# Designing an antibody Fv against a bacterial helix-turn-helix domain-containing protein

Target, the helix-turn-helix domain-containing protein: MSQMQHDEDNHTEGLLTPGEVASLFRVDPKTVTRWARAGKLSSIRTLGGHRRYRESEIRAALSEPPTPAPPGD

Starting binder, numbered sequentially along each chain: VH: EVQLVQSGAEVKKPGESLKISCKGSGYNVQYYWLGWVRQMPGKGLEWMGMIYPSDDDKRYSPSFQGQVTISADKSITTAYLQWSSLKASDTAMYYCARLLNPYRRDTDNPWGQGTLVTVSS VL: DIVMTQTPLSSPVTLGQPASISCRSSQSLVDAFGVILLSWLQQRPGQPPRLLIYKASTRASGVPDRFSGSGAGTDFTLKISRVEAEDVGVYYCMQDLSITVTFGGGTKVEIK

Co-folded model of the target and the binder:
């Protein structure tokens, strides 16, 4: 299987908006953005600069306790 | 065993302050939403709000925003519901409950035994 | 807030006969992963509520199989196939989608 086909399969995973992620965790969308800035979630940016989150990462995070917000936020 | 144990019944007069408690045990209290629910005599359940103790994130029902304060002390695994000035209409049973998270292995929804608050002159 | 409408208000039932309780939500209760965030609670006289059903149709641990939940979208049903004396109490539907929680008005099940 070529490298290009494998990469395309990985890129077809569903993406969630910050609002959708916030709803799942019952937090403010700004909290989700703070988590992404702190490196606690990986995010992908659209061409318009909006953050998106991989479904697989969010599902895994929901199964485990979320990382606490950094002190001083 | 997961447990939520609430403070005892209260008899108060209008205008007095009150803080009731809900102590969790048998699970990691700081990583679960804990909610407060009011049940007025002979009435249904009303969600008041909830707290995520790990980061002190709070949500209030619009009907209760500004009417009560929800807080937690992680070091003693205890959540609180507080009034600065009670009214006779605050007479009710108050429950705490850990909100269900369907994505975790522990899908239990434990409720405290309730705290009866009676406010009368 | 999501409005939860329960019917009937009261359900007097002959012992051993079925009971059926309806709950309708003002909007979909499905989260971003397709999970239905609809629960049913039972409150026996003098007791705190307890969970019976979550995700619309999944029985909680220790709940007898005479209790079943169904529904999708905005229309949900709790059924008790054969009502027993211990089933007397008030039943509530509950949603906890996103940052709000709301309950139905409750249905009182009683033996006639």
């Amino acid at each position: 299987m070529s490298q290009m086909q494998h990469d395309e399969d990985n890129h077809t995973e569903g993406l969630l908006t910050p609002g959708e992620v916030a709803s799942l965790f019952r937090v403010d969308p700004k909290t989700v953005t703070r988590w992404a800035r702190a490196g606690k979630l990986s995010s992908i940016r659209t061409l318009g600069g909006h953050r998106r989150y991989r479904e697989s990462e969010i599902r895994a995070a929901l199964s485990e306790p979320p990382t606490p917000a950094p002190p001083g936020d | 065993e997961v447990q939520l144990v609430q403070s005892g019944a209260e008899v108060k007069k209008p205008g007095e302050s009150l803080k009731i408690s809900c102590k969790g045990s048998g699970y990691n209290v700081q990583y679960y939403w804990l909610g407060w629910v009011r049940q007025m005599p002979g009435k249904g359940l009303e969600w008041m709000g909830m707290i995520y103790p790990s980061d002190d994130d709070k949500r209030y029902s619009p009907s209760f925003q500004g009417q009560v304060t929800i807080s937690a002390d992680k070091s003693i695994t205890t959540a609180y519901l507080q009034w600065s000035s009670l009214k006779a209409s605050d007479t009710a049973m108050y429950y705490c409950a850990r909100l269900l998270n369907p994505y975790r292995r522990d899908t239990d929804n434990p409720w405290g035994q309730g705290t009866l608050v009676t406010v009368s002159s | 807030d999501i409005v939860m409408t329960q019917t009937p208000l009261s359900s007097p039932v002959t012992l051993g006969q079925p009971a059926s309780i309806s709950c309708r939500s003002s909007q979909s209760l499905v989260d971003a992963f397709g999970v239905i965030l609809l629960s049913w609670l039972q409150q026996r006289p003098g007791q705190p509520p307890r969970l019976l059903i979550y995700k619309a149709s999944t029985r909680a641990s220790g709940v007898p199989d005479r209790f079943s939940g169904s529904g999708a979208g905005t229309d949900f049903t709790l059924k008790i196939s054969r009502v027993e004396a211990e089933d007397v109490g008030v039943y509530y539907c509950m949603q906890d989608l996103s940052i709000t929680v709301t309950f139905g008005g409750g249905t009182k099940v009683e033996i006639k």

All structures and outcomes here are computed predictions, untested by experiment.

## Trial 1

Problem: Is the variant with VH W33Q, VH S54G and VL F33L predicted to bind worse than the starting design?

Solution: No, better, and all three replacements are kept. VH Trp33 hydrogen-bonds to the backbone of target Phe25; glutamine's amide, both donor and acceptor, may explain why Gln33 also bonds to the target Arg26 backbone. VL Leu33 covers less surface than phenylalanine but gains a backbone hydrogen bond to target Arg59. VH position 54 makes no lasting contact either way, although neighbouring Asp55 now reaches target Thr31 and Trp35. No single replacement can be credited.

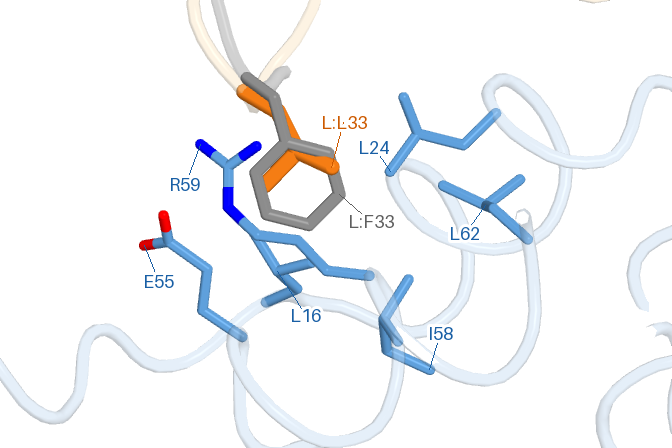
VL F33L, with the old side chain gray, the new one orange, and target residues including Leu24, Glu55 and Arg59 blue. Throughout, dashed lines are the polar contacts of just the one model drawn; the text counts only contacts that most of the models share.

## Trial 2

Problem: How does predicted binding shift, if at all, with VH Y103F, VL L33D and VL L97I?

Solution: It shifts sharply downward. The variant cannot be placed reliably, so its contacts are unknown. Beforehand, VH Tyr103 rests on target Leu62, VL Leu97 bonds to target Ser23, and VL Leu33 lies against target Leu24 and Glu55. Aspartate plausibly suits that last hydrophobic and acidic pair poorly.

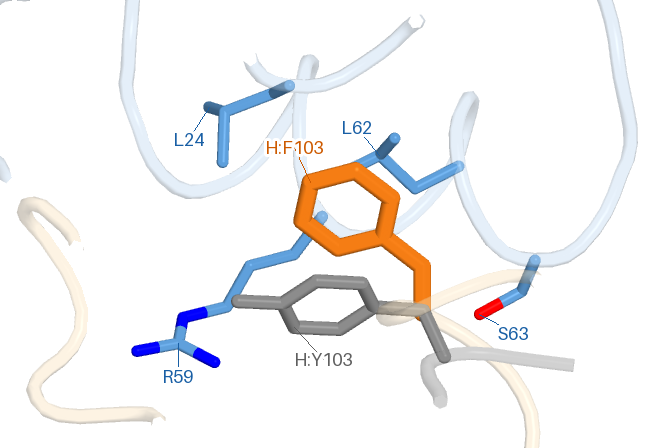
VH Y103F, overlaid on the earlier pose, near target Leu62 and Ser63.

## Trial 3

Problem: Where does the variant with VH Y31D, VL L33T and VL L97V land relative to the best design so far?

Solution: Far below it in predicted binding, with no dependable pose. Smaller, more polar side chains may sacrifice the packing of VH Tyr31 on target Pro65 and Pro68, and of VL Leu33 on target Leu24.

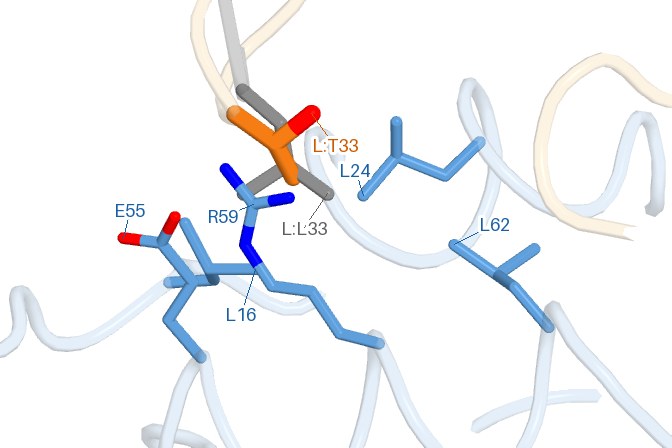
VL L33T beside target Leu24, Glu55 and Arg59.

## Trial 4

Problem: Is predicted binding diminished in the VH D55E variant?

Solution: No; it is enhanced, and the replacement stays. Glutamate preserves aspartate's packing on target Thr31 and Trp35 and its hydrogen bond to Trp35, while adding a salt bridge to target Arg34. The extra methylene probably brings the carboxylate within reach.

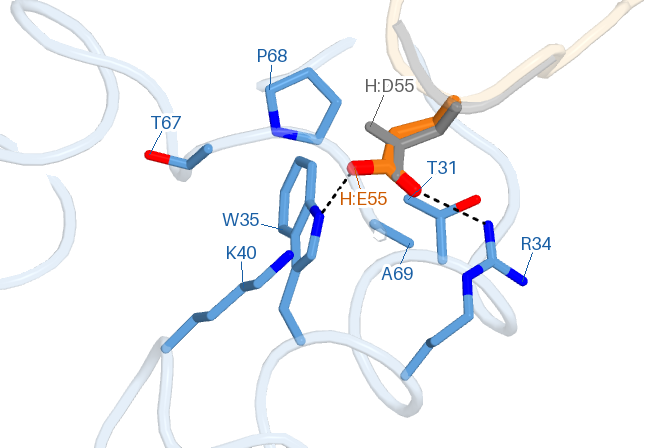
VH D55E with target Thr31, Arg34 and Trp35.

## Trial 5

Problem: Is the variant with VH Q30A, VH M50D and VL L97V expected to bind worse than the best design so far?

Solution: No, better, and all three carry forward. Yet each loosens a contact: VH Ala30 only grazes target Pro68, VH Asp50 gives up methionine's packing on target Arg26, and VL Val97 loses a backbone hydrogen bond to target Ser23. Elsewhere, VL Ala32 gains target Leu24, and VH Arg59 settles against target Arg26 despite their like charges. These contacts do not clearly explain the gain.

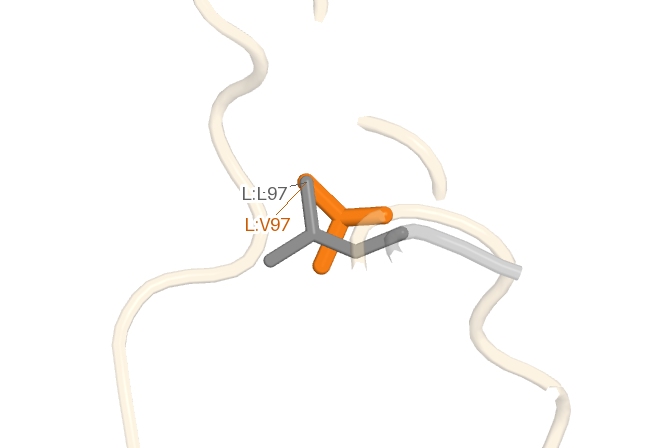
VL L97V, with no target residue near enough to draw.

## Trial 6

Problem: Do VH D57T, L99V and R104Y shift modelled binding, and which way?

Solution: Steeply downward. VH Thr57 retains a hydrogen bond to target Thr31 but loses aspartate's bond to the target Asp28 backbone. VH Tyr104 loses arginine's bond to the target Leu62 backbone, while VH position 99 stays marginal. The lost bonds may outweigh the polar contacts gained elsewhere.

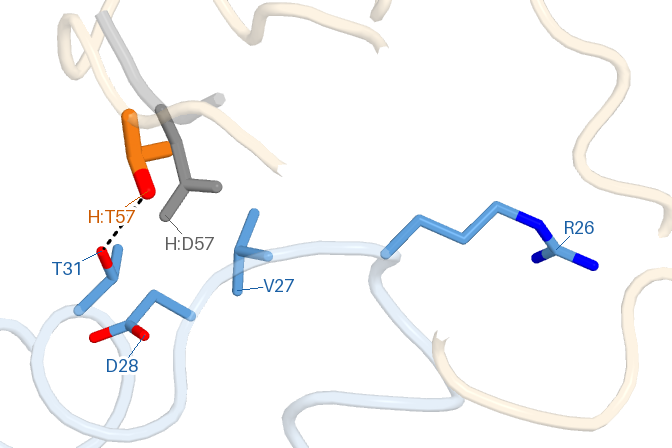
VH D57T beside target Val27, Asp28 and Thr31.

## Trial 7

Problem: Where does VH E55A land relative to the best design so far?

Solution: Below it in predicted binding. Alanine still touches target Trp35, and its backbone bonds to target Arg34, but the salt bridge and the Trp35 hydrogen bond disappear. This lone replacement suggests that the carboxylate matters.

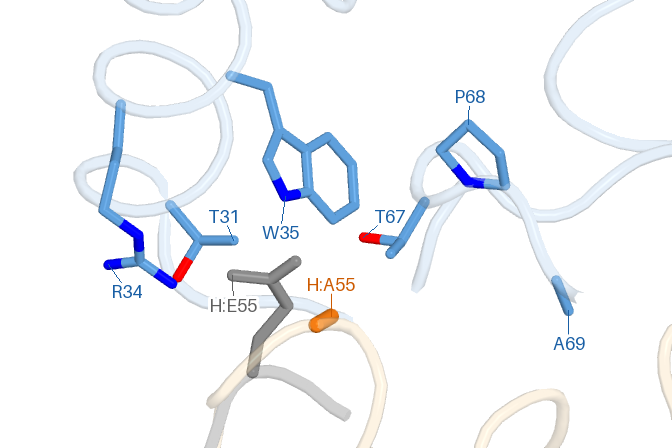
VH E55A with target Thr31, Arg34 and Trp35.

## Trial 8

Problem: Is computed binding diminished with VH E55Y, VH L100W and VL A32Y?

Solution: Yes, greatly. VH Tyr55 reaches target Pro66 and Pro68 but forfeits the salt bridge to target Arg34. VH Trp100 loses the backbone hydrogen bond that leucine makes to target Arg26, while VL Tyr32 adds contact with target Ser23. Hydrogen bonds to target Phe25 and Leu62 also vanish, suggesting that the bulky rings displace the binder.

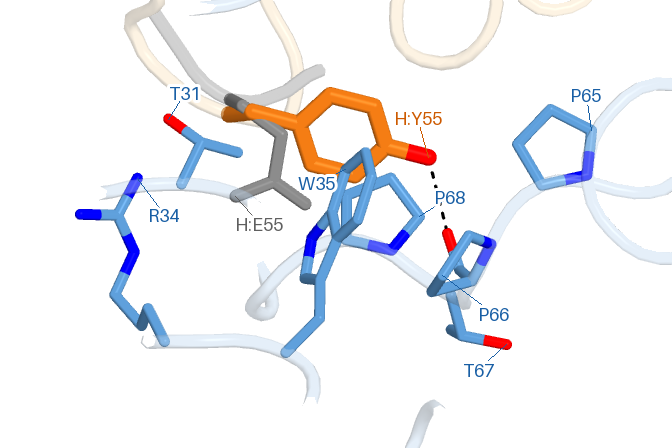
VH E55Y among target Arg34, Trp35, Pro66 and Pro68.

## Trial 9

Problem: Is the variant with VH G54S, VH D57E and VL L33F predicted to bind worse than the best design so far?

Solution: Yes, far worse, and its placement is uncertain. VH Ser54 and VL Phe33 restore starting residues. Suspicion therefore falls partly on VH Glu57, perhaps too long to reproduce aspartate's bonds to target Asp28 and Thr31, but its effect is not isolated.

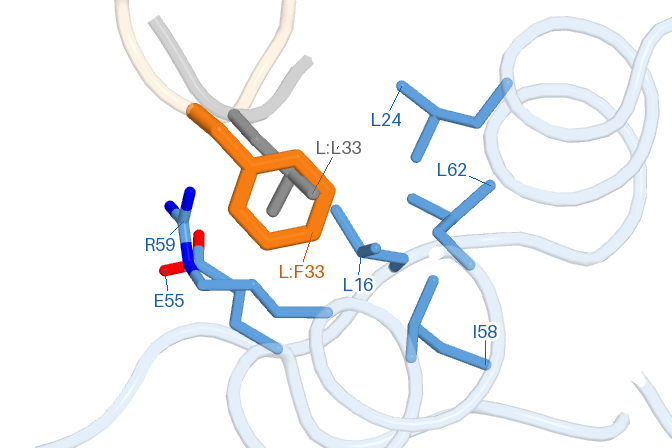
VL L33F, overlaid on the earlier pose, near target Leu24, Glu55 and Arg59.

## Trial 10

Problem: How does predicted binding shift, if at all, with VL L37M?

Solution: It hardly shifts, and leucine stays. Leucine makes no persistent target contact and methionine merely brushes target Arg26, so this hydrophobic exchange probably has little to act on.

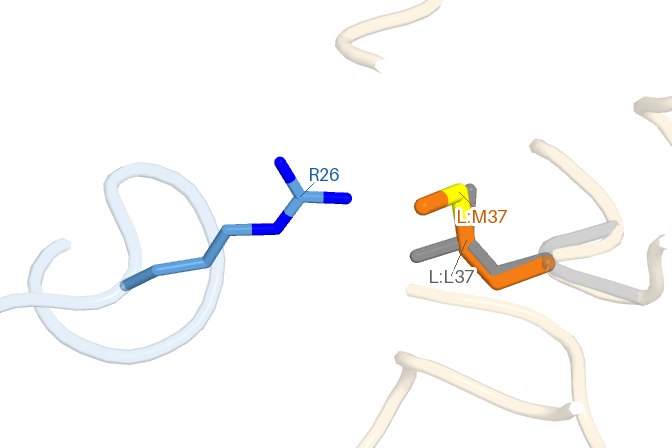
VL L37M near target Arg26.

## Trial 11

Problem: Where do VH Q33S, VH D108R and VL I99V put the binder relative to the best design so far?

Solution: Below it in modelled binding. VH Ser33 loses glutamine's hydrogen bonds to the backbone of target Phe25 and Arg26, presumably because it is too short. The other positions have no stable target contact before or after, although the charge reversal at VH 108 could act indirectly.

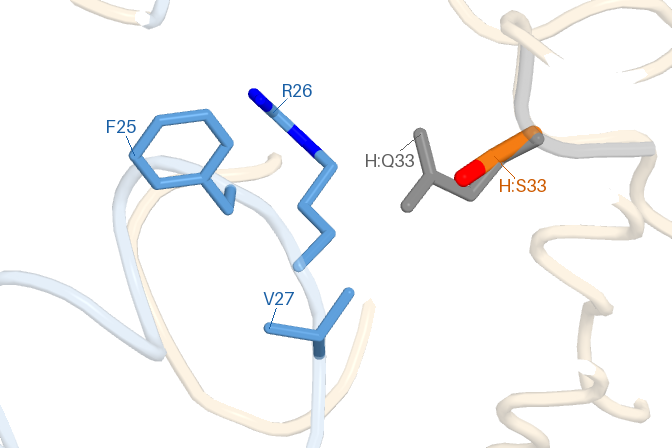
VH Q33S beside target Phe25, Arg26 and Val27.

## Trial 12

Problem: Is expected binding diminished with VH D57I, VH L100D and VL I99L?

Solution: Yes, severely. VH Ile57 still meets target Val27, but its hydrocarbon side chain cannot hydrogen-bond to target Asp28 or Thr31, a likely cost. VH Asp100 retains the backbone bond to target Arg26, and VL Leu99 only skims target Val27. Hydrogen bonds to target Phe25 and Leu62 are lost too.

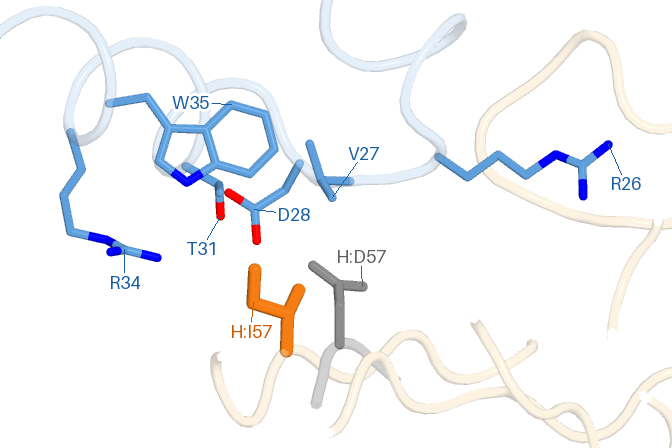
VH D57I with target Val27, Asp28 and Thr31.

## Trial 13

Problem: Is the VH R105K variant predicted to bind worse than the best design so far?

Solution: No, they are comparable, and arginine stays. The positive charge is conserved, and neither side chain holds a contact with the target.

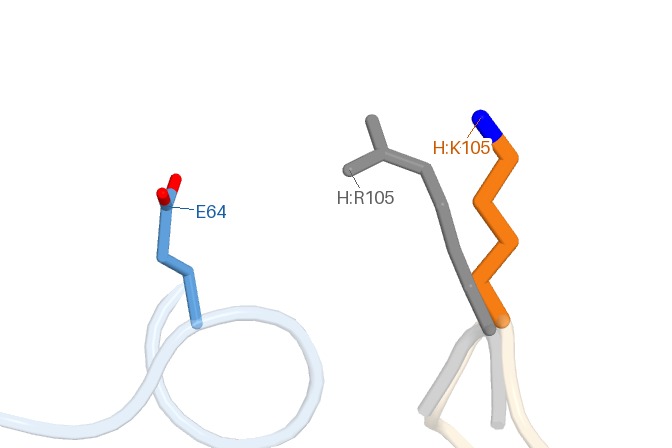
VH R105K near target Glu64.

## Trial 14

Problem: How does computed binding shift, if at all, with VH Q33W, Y52I and D57L?

Solution: It shifts far downward. VH Trp33 loses glutamine's bonds to the target backbone, VH Ile52 loses tyrosine's packing on target Val27, and VH Leu57 keeps only its Val27 contact. VH Glu55 also loses its bonds to target Arg34 and Trp35. New contacts, including a salt bridge from VH Asp50 to target Arg26, apparently cannot compensate.

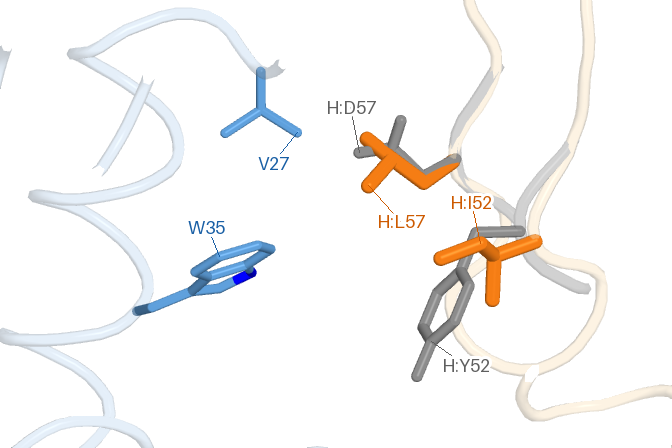
VH D57L and Y52I near target Val27 and Trp35, with the old binder overlaid on the new pose.

## Trial 15

Problem: Where does the variant with VH Q33W, VH E55D and VL V97L land relative to the best design so far?

Solution: Far below it in predicted binding. All three restore starting residues. VH Trp33 bonds to the backbone of target Phe25 but not Arg26, VH Asp55 scarcely reaches target Arg34 and Trp35, and VL position 97 remains peripheral. VH Asp57 also loses its bond to target Asp28, suggesting that these polar contacts support one another.

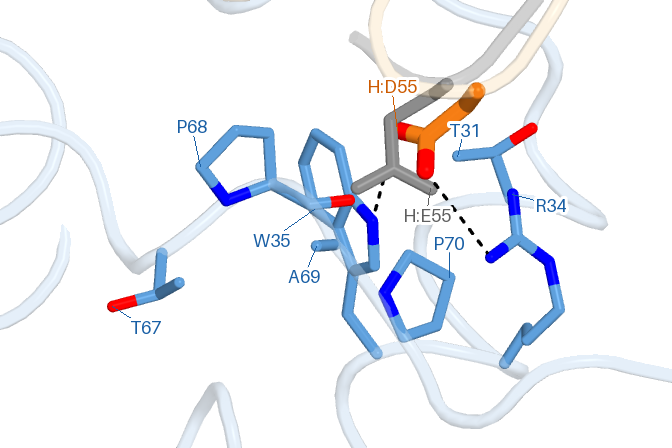
VH E55D with target Thr31, Arg34 and Trp35.

## What this target wants from a binder

The overall best design comes from trial 5 and carries VH Q30A, W33Q, M50D, S54G and D55E with VL F33L and L97V. It is predicted to bind far better than the start, with moderate confidence in the modelled interface.

Final design: VH: EVQLVQSGAEVKKPGESLKISCKGSGYNVAYYQLGWVRQMPGKGLEWMGDIYPGEDDKRYSPSFQGQVTISADKSITTAYLQWSSLKASDTAMYYCARLLNPYRRDTDNPWGQGTLVTVSS VL: DIVMTQTPLSSPVTLGQPASISCRSSQSLVDALGVILLSWLQQRPGQPPRLLIYKASTRASGVPDRFSGSGAGTDFTLKISRVEAEDVGVYYCMQDVSITVTFGGGTKVEIK

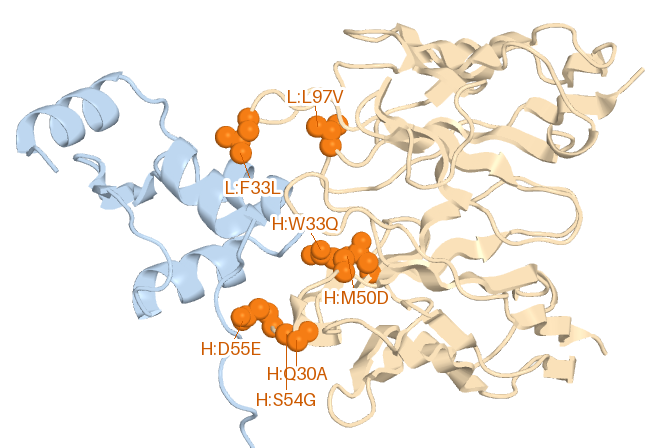
The whole final complex, with the target pale blue, the binder pale orange, and side chains that differ from the start as orange spheres.

The predictions favor polar side chains of suitable length facing the target from Phe25 to Trp35. The firmest case is glutamate at VH 55, which engages target Arg34 and Trp35 and beats aspartate and alanine in single replacements. Combined replacements suggest glutamine at VH 33 and aspartate at VH 57, both bonding to the target's loop backbone. Target Arg26 is also held by the VH Leu100 backbone and a salt bridge from VL Asp96, which is never varied.

Around this centre, the favored design lays VH Tyr31 on target Pro65 and Pro68, VH Tyr52 on target Val27, and VL Leu33 on target Leu24, while VH Tyr103 and Arg104 engage target Leu62. Their individual contributions remain uncertain.

The predictions argue against shortening VH 33 or 55, replacing VH Asp57, making VL 33 polar, or adding several bulky rings at once. Conservative replacements at VL 37 and VH 105 make little predicted difference.